Biochemist: The target is an EthD family reductase from the Rhizobium/Agrobacterium group, and the binder is a nanobody. Residue numbers run sequentially along each chain.
Target sequence: MRLAPGKYFLAAGAIWLAMTGAAFAEVTLNVSYSGNSSSHFDRDYYVRMHLPLVQKSWGSYGFEACSAFFPSDDKVGVVAVAVCKFKDKQSLDNAFNSSATAAVLDDVKNFTDLMPNRTISTPF
Starting binder sequence: QVQLVESGGGLVQAGGSLRLSCAASGSISSMFLVGWYRQAPGKQREVVATSLDGGRTSYADSVKGRFTISRDNDKNTVDLQMNNLKPEDTADYYCRALVLRDGGRASDYWGQGTQVTVSS

Predicted complex (target, then binder):
């Protein structure tokens, strides 16, 4: 019994599906600083010095980028937010576990006396 | 002025269990990251398990399901429960703490290590 060559269409479809199944789940590190309009927070240092330090420190660990946001309404109780993206959960863990993390955390004293709050989430 | 002291290492048969303990003393506001690392003879130091403030834990693939990290913030201790030990778990085990101190400083501390030997 000889099988007909009509199976070629199924093989092409299987190849396409295999290529789309290898997505890694990107994660975000959300850093917020609670405070008000009287709080000391050096926005220029944060954007021009601190975020580049973060890139230098974690760039080899699947860190992608941080963006800073400064709420325009001081009633919200937050003076700054950074949204930092990592390739995946393991990349974030590797970055945090690295020897470079101490320098990132120590730099906070150079732009604020507020304590950061950190959460980890998956983008919608 | 933070010191980390490990204890609980020793010789154990394959399939056995050990509990490592690390006590942190000194001027500590909080510990951002605590963890256990290991270095086998002739190899680089590798992460075993870590715990962030806020409760997130992470484990090396080789120890998942066998090892459990726990922390006690009242006593400033971090423990590693190691079950179903294998000869490849033989190493010097080091405690690490990334500590936030008064004045907003952050510093990285390591213990002196405790030896774990798993005999076949």
């Amino acid at each position: 019994m000889r099988l007909a060559p009509g199976k070629y269409f199924l093989a092409a479809g299987a190849i396409w599906l295999a290529m789309t199944g290898a997505a890694f789940a990107e994660v975000t590190l959300n850093v917020s600083y609670s405070g008000n309009s009287s709080s000391h927070f050096d926005r220029d240092y944060y954007v021009r010095m601190h975020l580049p330090l973060v890139q230098k420190s974690w760039g080899s660990y699947g860190f992608e980028a941080c963006s800073a946001f400064f709420p325009s309404d001081d009633k919200v109780g937050v003076v700054a937010v950074a949204v930092c993206k990592f390739k995946d959960k393991q990349s974030l863990d590797n970055a945090f576990n690295s020897s470079a993390t101490a320098a990132v955390l120590d730099d906070v004293k150079n732009f604020t006396d507020l304590m950061p709050n950190r959460t980890i989430s998956t983008p919608f | 002025q933070v010191q980390l002291v490990e204890s609980g290492g020793g010789l154990v048969q394959a399939g056995g269990s050990l509990r490592l303990s690390c006590a942190a003393s000194g001027s500590i506001s909080s510990m951002f990251l605590v963890g256990w690392y290991r270095q086998a003879p002739g190899k680089q130091r590798e992460v075993v398990a870590t715990s962030l403030d806020g409760g997130r834990t992470s484990y090396a693939d080789s120890v998942k399901g066998r090892f459990t990290i726990s922390r006690d913030n009242d006593k400033n201790t971090v423990d590693l429960q190691m079950n179903n030990l294998k000869p490849e778990d033989t190493a010097d085990y080091y405690c690490r703490a990334l500590v936030l101190r008064d004045g907003g400083r952050a510093s990285d501390y390591w213990g002196q290590g405790t030896q774990v030997t798993v005999s076949s």
Where does the nanobody sit?

Structural biologist: Mostly on a helical face of the target, where Phe96, Ala102 and Leu105 give a greasy strip flanked by polar and charged residues: Lys89, Asp93, Asn97 and Asp106, with Arg118 on a nearby strand. The binder's Phe32, Leu33 and Leu52 pack on Phe96, and its Leu98 and Leu100 reach Leu105. Its Arg56 forms a salt bridge with Asp93, and the Arg96 side chain hydrogen-bonds to the target's backbone at Asn97 and Ser98. Every pose and every binding outcome discussed here comes from a structure prediction model, not from an experiment.

Biochemist: Take alanine 106 to phenylalanine. In the parent, this CDR3 alanine packs on the target's Leu105 and Asp106, and its backbone hydrogen-bonds to Asp106. What does the mutation do?

Structural biologist: It gives a poorer predicted binder, so the parent stays. The model doesn't settle on a position for the new ring. Phenylalanine is far bulkier than alanine, and there may be no room for it so close to the helix.

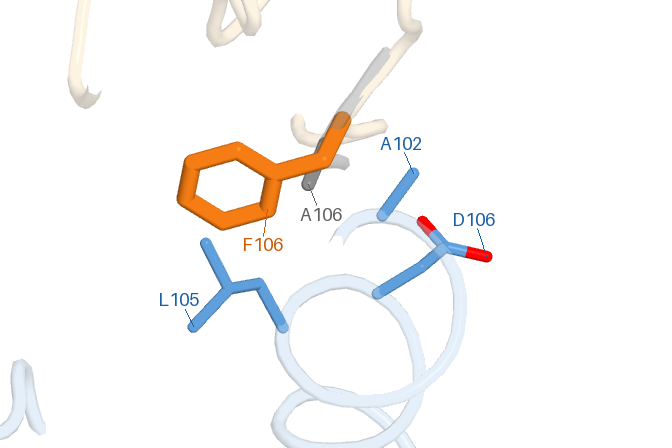
Alanine 106 to phenylalanine, with the old side chain in gray, the new one in orange and the target's Ala102, Leu105 and Asp106 in blue. Dashes in these pictures mark polar contacts in a single prediction; the description keeps to bonds found in a majority of the models.

Biochemist: The next variant carries two CDR3 mutations, leucine 100 to tryptophan and serine 107 to histidine. Leu100 packs on the target's Leu105, while Ser107 has no steady contact.

Structural biologist: This pair is predicted to stabilize the complex, and the variant becomes the parent. Trp100 now packs on Leu105, Val108, Met115 and Pro116 of the target, and the binder's Tyr37 gains a hydrogen bond to the backbone of Asn97. His107 still touches nothing steadily. The wide, largely nonpolar tryptophan ring plausibly suits that greasy patch, but the two mutations came together, so their shares can't be separated.

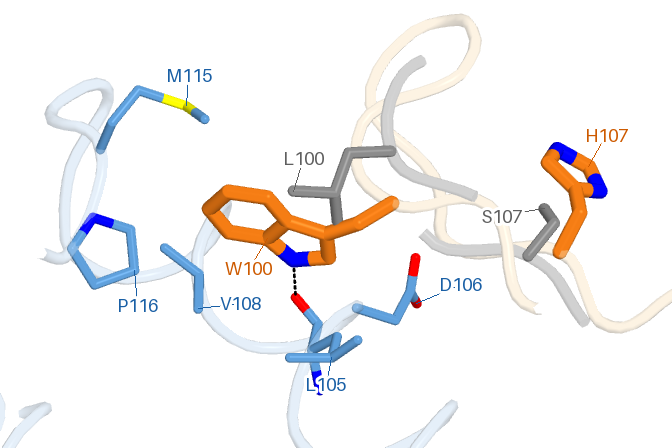
Leucine 100 to tryptophan and serine 107 to histidine, near the target's Leu105, Asp106, Val108, Met115 and Pro116.

Biochemist: Now leucine 98 to methionine, also in CDR3. The leucine packs on the target's Thr101, Ala102 and Leu105.

Structural biologist: The mutation is computed to be strongly unfavorable, and the parent is kept. No reliable placement emerges for Met98. Both side chains are greasy, so polarity isn't the issue; methionine's longer, more flexible chain may simply fill this spot less well.

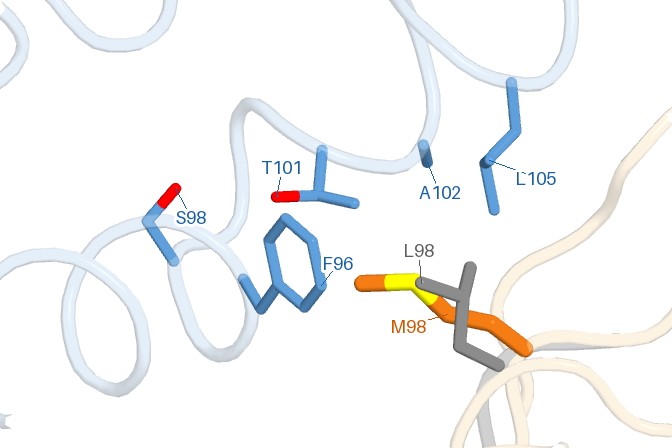
Leucine 98 to methionine, near the target's Phe96, Ser98, Thr101, Ala102 and Leu105.

Biochemist: In CDR2, consider arginine 56 to histidine. Arg56 forms a salt bridge with the target's Asp93 and packs on Lys89 and Ile120, though it also sits near the like charge of Lys89.

Structural biologist: The histidine variant is a poorer predicted binder, and the parent carries on. The new side chain has no well-defined position in the model. Histidine is shorter and mostly uncharged at neutral pH, so it is probably a weaker partner for the negative Asp93.

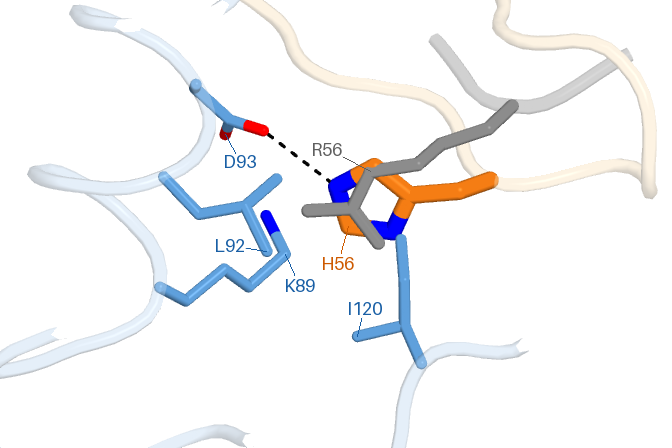
Arginine 56 to histidine, near the target's Lys89, Leu92, Asp93 and Ile120.

Biochemist: Back to CDR3, with tryptophan 100 to tyrosine. The parent's tryptophan packs on the target's Leu105, Val108, Met115 and Pro116.

Structural biologist: Tyrosine is predicted to destabilize the complex, so Trp100 remains. The model is unsure where Tyr100 goes. Tyrosine is aromatic too, but it is smaller and carries a polar hydroxyl, which may cover this nonpolar patch less completely.

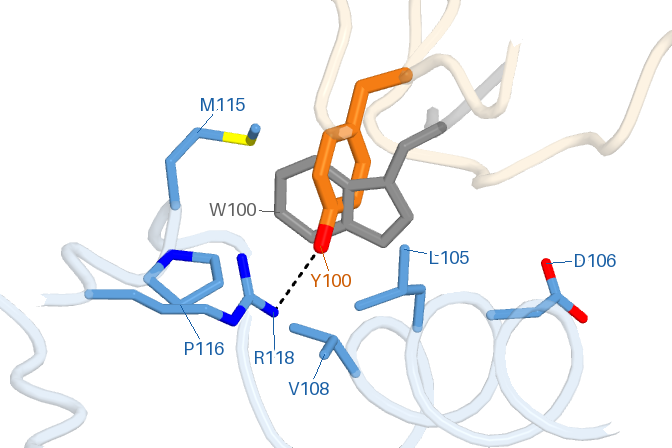
Tryptophan 100 to tyrosine, near the target's Leu105, Asp106, Val108, Met115, Pro116 and Arg118.

Biochemist: Next door is arginine 101 to isoleucine. Arg101 makes no steady contact with the target.

Structural biologist: The mutation is computed to be highly favorable, and this variant is the new parent. Ile101 makes no steady contact either. Elsewhere, the binder's Leu33 packs on Phe96 and its Arg105 packs on Lys109. Those modest changes don't account for so large a gain, and the contacts leave the reason open.

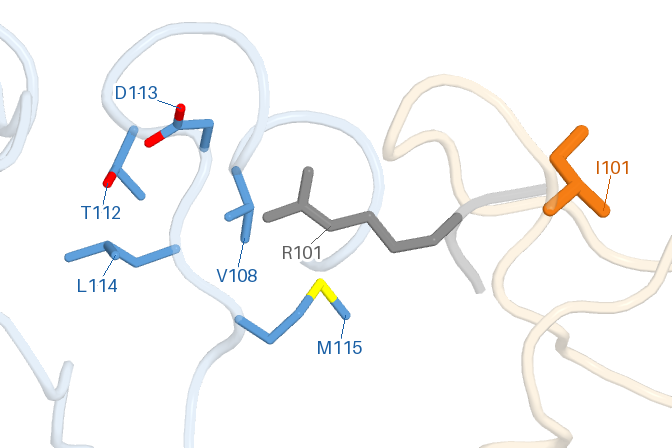
Arginine 101 to isoleucine, near the target's Val108, Thr112, Asp113, Leu114 and Met115.

Biochemist: Another double: phenylalanine 32 to valine in CDR1 and alanine 106 to lysine in CDR3. Phe32 packs on the target's Phe96, Leu105 and Arg118. Ala106 packs on Leu105 and Asp106 and has its backbone hydrogen bond to Asp106.

Structural biologist: Together they make a far poorer predicted binder, and the parent is unchanged. Val32 still reaches the same three target residues, but Lys106 loses all the steady contacts of Ala106, despite the negative Asp106 nearby. The binder's Thr50 also lets go of Asn97, while Tyr37 packs there and His107 hydrogen-bonds to Asp106. Losing the contacts at 106 may contribute, though the pair doesn't show which mutation does the harm.

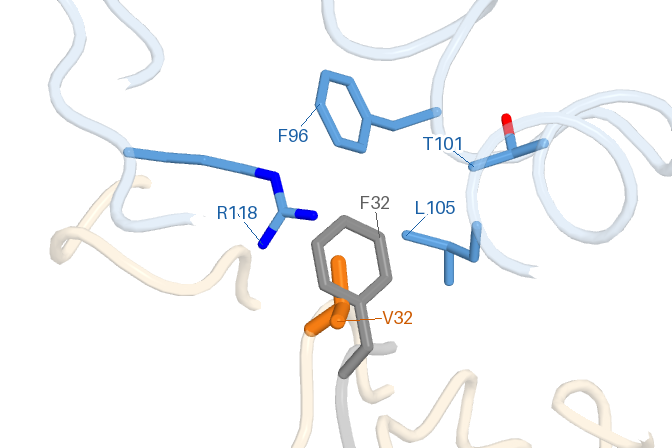
Phenylalanine 32 to valine, from the variant that also carries alanine 106 to lysine, near the target's Phe96, Thr101, Leu105 and Arg118.

Biochemist: What about leucine 33 to isoleucine combined with arginine 96 to tyrosine? Leu33 packs on the target's Phe96, and the Arg96 side chain hydrogen-bonds to the backbone of Asn97 and Ser98.

Structural biologist: The combination is predicted to destabilize the complex severely, so the parent holds. Neither new side chain is placed with confidence. Tyrosine lacks arginine's charge and its several hydrogen-bonding groups, but this variant alone can't say whether position 96 or position 33 matters more.

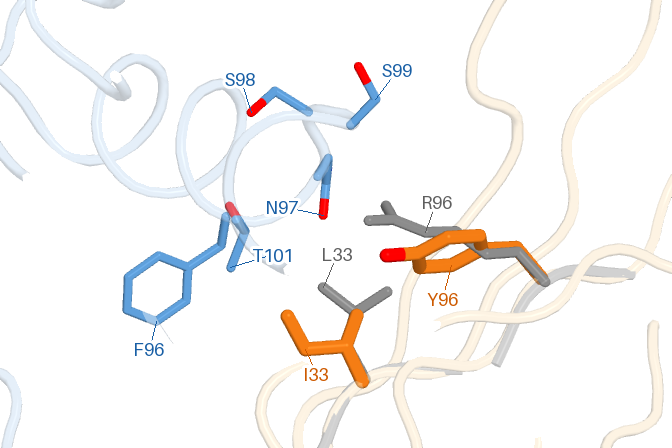
Leucine 33 to isoleucine and arginine 96 to tyrosine, with the variant laid onto the earlier design's pose, near the target's Phe96, Asn97, Ser98, Ser99 and Thr101.

Biochemist: Threonine 50 to phenylalanine, in CDR2, is a single mutation. Thr50 hydrogen-bonds to the target's Asn97 and packs on it.

Structural biologist: Phenylalanine here is computed to be very unfavorable, and the parent keeps its threonine. The model gives no dependable position for the ring. A large nonpolar group can't hydrogen-bond to the polar Asn97 as threonine does, and its bulk may be unwelcome as well.

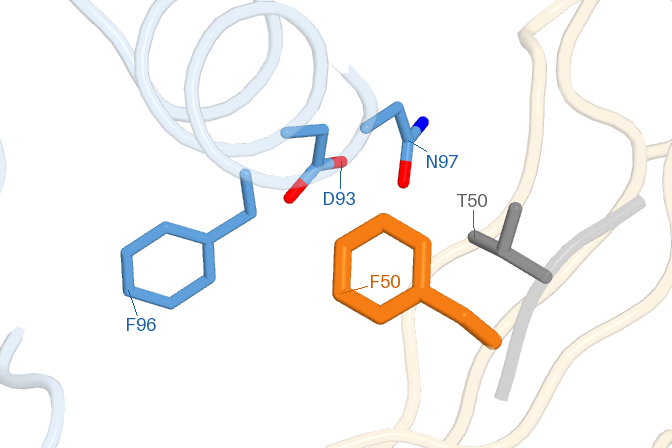
Threonine 50 to phenylalanine, near the target's Asp93, Phe96 and Asn97.

Biochemist: Arginine 56 again, this time to tyrosine. In the current parent, the arginine packs on the target's Lys89 and keeps its salt bridge with Asp93.

Structural biologist: A poorer predicted binder results, and Arg56 stays in the parent. Yet Tyr56 is well occupied: it hydrogen-bonds to Lys89 and Asp93 and packs on Lys89, Leu92 and Ile120. Meanwhile, the binder's Thr50 loses its contacts with Asn97. The likely shortfall is charge, since neutral tyrosine can't form a salt bridge with Asp93.

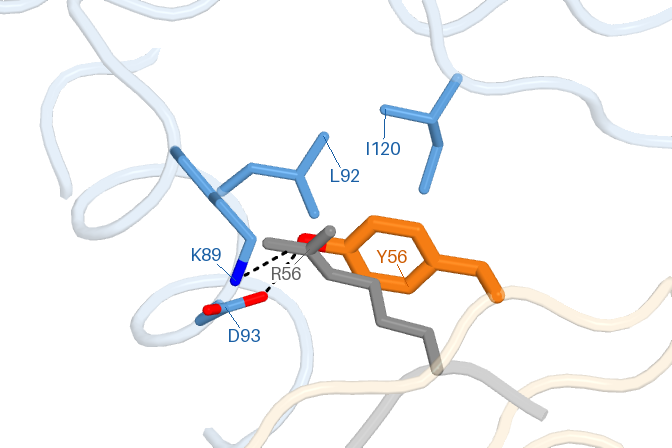
Arginine 56 to tyrosine, near the target's Lys89, Leu92, Asp93 and Ile120.

Biochemist: Leucine 33 to isoleucine can also be taken alone. The leucine packs on the target's Phe96.

Structural biologist: By itself, the mutation is predicted to destabilize the complex strongly, and the parent is retained. So this change is enough to do serious damage without any mutation at Arg96. Ile33 has no clear placement. The two residues are equally greasy, which suggests that shape matters here: isoleucine branches closer to the backbone.

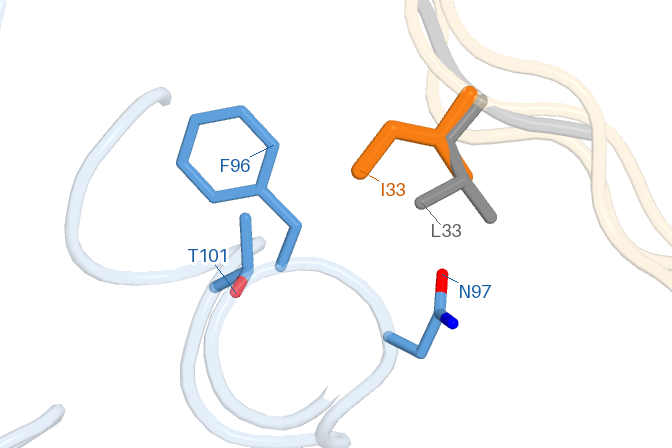
Leucine 33 to isoleucine, near the target's Phe96, Asn97 and Thr101.

Biochemist: One more at position 56: arginine to phenylalanine, with the same starting contacts to the target's Lys89 and Asp93.

Structural biologist: It is a far poorer predicted binder, so the arginine is kept. The ring's position is uncertain. Phenylalanine has neither a charge nor a hydrogen-bonding group to offer Asp93, which fits the idea that this spot calls for a positive side chain.

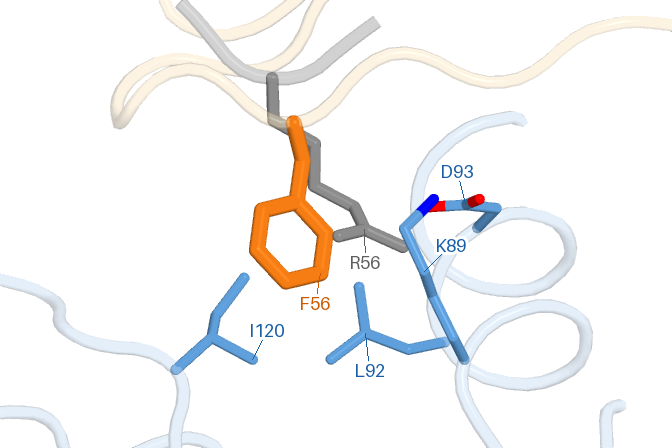
Arginine 56 to phenylalanine, near the target's Lys89, Leu92, Asp93 and Ile120.

Biochemist: In CDR3, consider glycine 104 to valine. The glycine makes only marginal contact with the target's Lys109.

Structural biologist: Valine is computed to be unfavorable, and the parent stands. Val104 does pack on Lys109 and Asp113, but the binder's Asp53 loses a salt bridge with the target's Arg118. A greasy side chain against two charged residues is probably poor compensation for that.

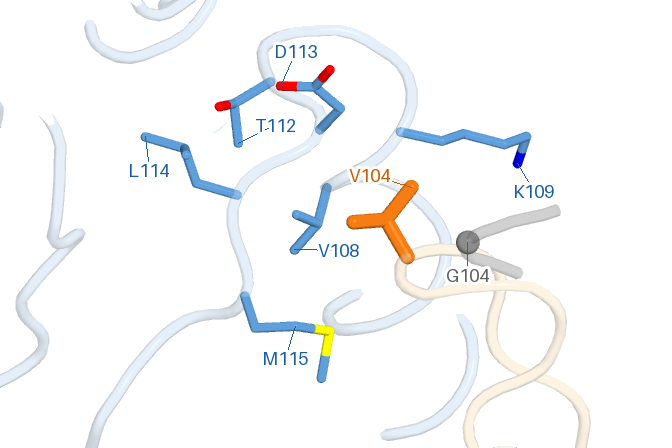
Glycine 104 to valine, near the target's Val108, Lys109, Thr112, Asp113, Leu114 and Met115.

Biochemist: Phenylalanine 32 to tryptophan keeps an aromatic ring in CDR1. The phenylalanine packs on the target's Phe96, Leu105 and Arg118.

Structural biologist: The tryptophan variant is predicted to destabilize the complex markedly, leaving the parent as it was. The model can't fix the new side chain in place. Tryptophan is larger, and the space between those residues may not accommodate it.

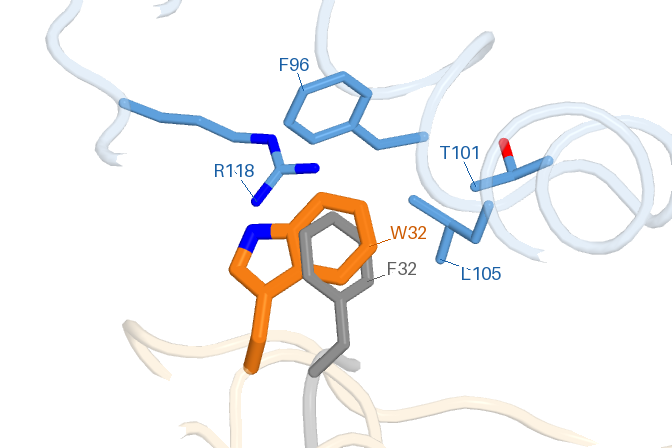
Phenylalanine 32 to tryptophan, near the target's Phe96, Thr101, Leu105 and Arg118.

Biochemist: Leucine 98 returns, now to isoleucine. The leucine packs on the target's Thr101, Ala102 and Leu105.

Structural biologist: This is a better predicted binder, and it becomes the parent. Ile98 packs on Thr101 and Ala102 but no longer on Leu105. The binder's Phe32 now reaches Thr101, and Tyr37 packs on Asn97 and hydrogen-bonds to its side chain, while Thr50 gives up its contacts there. Isoleucine is compact and greasy, which plausibly suits the small Ala102, though the contacts are as much exchanged as gained.

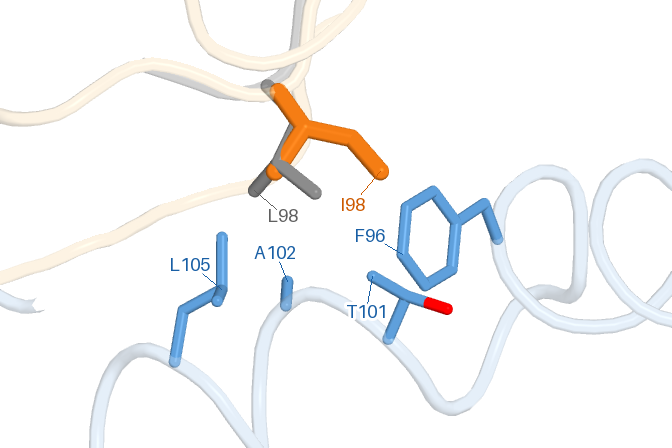
Leucine 98 to isoleucine, near the target's Phe96, Thr101, Ala102 and Leu105.

Biochemist: Then a pair: phenylalanine 32 to glutamate and arginine 105 to serine. Phe32 packs on the target's Phe96, Thr101, Leu105 and Arg118, and Arg105 packs on Lys109.

Structural biologist: The predicted binding is essentially unchanged, and the parent is kept. Glu32 forms a salt bridge with the target's Arg118 and still packs on Leu105, but it leaves Phe96 and Thr101. Ser105 has only slight contact with Asp106 and Lys109. The new attraction between opposite charges may offset the lost packing, though the separate effects remain unknown.

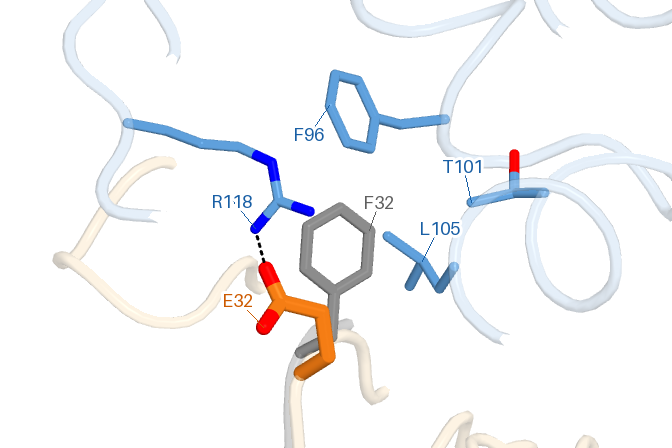
Phenylalanine 32 to glutamate, from the variant that also carries arginine 105 to serine, near the target's Phe96, Thr101, Leu105 and Arg118.

Biochemist: How about alanine 106 to glycine? The alanine packs on the target's Leu105 and Asp106, with its backbone hydrogen-bonded to Asp106.

Structural biologist: Glycine makes a poorer predicted binder, so alanine remains. The backbone hydrogen bond survives, but the packing goes. Trp100 also shifts, gaining a hydrogen bond to the backbone of Leu105 and packing on Arg118 while leaving Val108. Alanine's small methyl group probably earns its place through that lost packing.

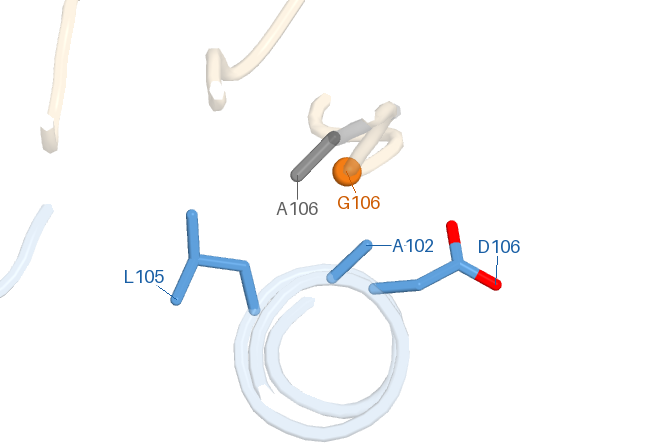
Alanine 106 to glycine, near the target's Ala102, Leu105 and Asp106.

Biochemist: And phenylalanine 32 to tyrosine with tryptophan 100 to leucine? Phe32 packs on the target's Phe96, Thr101, Leu105 and Arg118; Trp100 packs on Leu105, Val108, Met115 and Pro116.

Structural biologist: The two together are computed to be highly unfavorable, and the parent is not replaced. Neither side chain finds a trustworthy position. Leucine offers less surface than tryptophan for the greasy patch, but the Phe32 change came with it, so the blame can't be assigned.

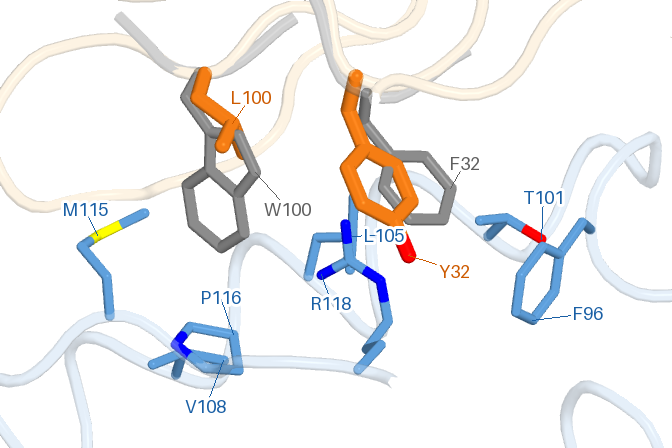
Phenylalanine 32 to tyrosine and tryptophan 100 to leucine, with the variant laid onto the earlier design's pose, near the target's Phe96, Thr101, Leu105, Val108, Met115, Pro116 and Arg118.

Biochemist: Which design finishes as the best?

Structural biologist: The parent carrying leucine 98 to isoleucine, leucine 100 to tryptophan, arginine 101 to isoleucine and serine 107 to histidine. It is a far better predicted binder than the starting nanobody.
Final binder sequence: QVQLVESGGGLVQAGGSLRLSCAASGSISSMFLVGWYRQAPGKQREVVATSLDGGRTSYADSVKGRFTISRDNDKNTVDLQMNNLKPEDTADYYCRAIVWIDGGRAHDYWGQGTQVTVSS

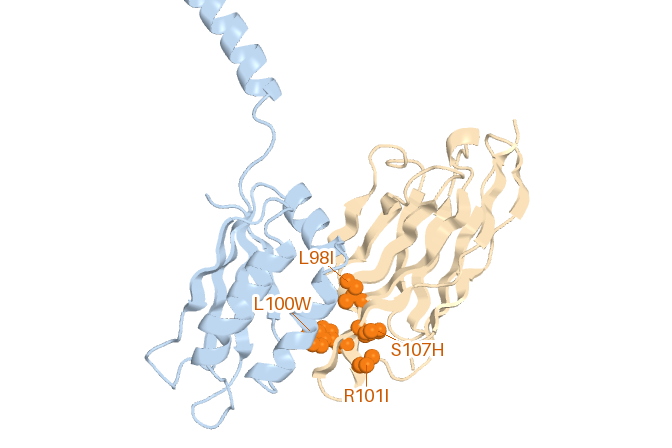
The whole final complex, with the target in pale blue, the binder in pale orange and the side chains that differ from the start as orange spheres.

Biochemist: So what does this target want from a binder?

Structural biologist: The predictions favor a closely fitted greasy center with charge at its edge. At position 33, they favor leucine against Phe96, and even isoleucine is costly. At 98, isoleucine does best beside Thr101 and Ala102, ahead of leucine, with methionine far behind. At 100, tryptophan is preferred to tyrosine over Leu105, Val108, Met115 and Pro116; its advantage over leucine was seen only alongside other mutations.

Biochemist: And around that center?

Structural biologist: Position 56 calls for arginine facing Asp93, since histidine, tyrosine and phenylalanine all do worse. Position 106 wants alanine: glycine loses packing, phenylalanine is probably too big, and lysine fared badly, though only in a pair. Phenylalanine at 50 and valine at 104 are best avoided. Position 32 is less clear: tryptophan is harmful alone, valine and tyrosine appeared only in poor pairs, and glutamate broke even alongside a change at 105. Arg96 makes hydrogen bonds worth keeping, but its own contribution was never isolated. Isoleucine at 101 is strongly favored over arginine for reasons the contacts don't reveal, and histidine at 107 remains untested by itself.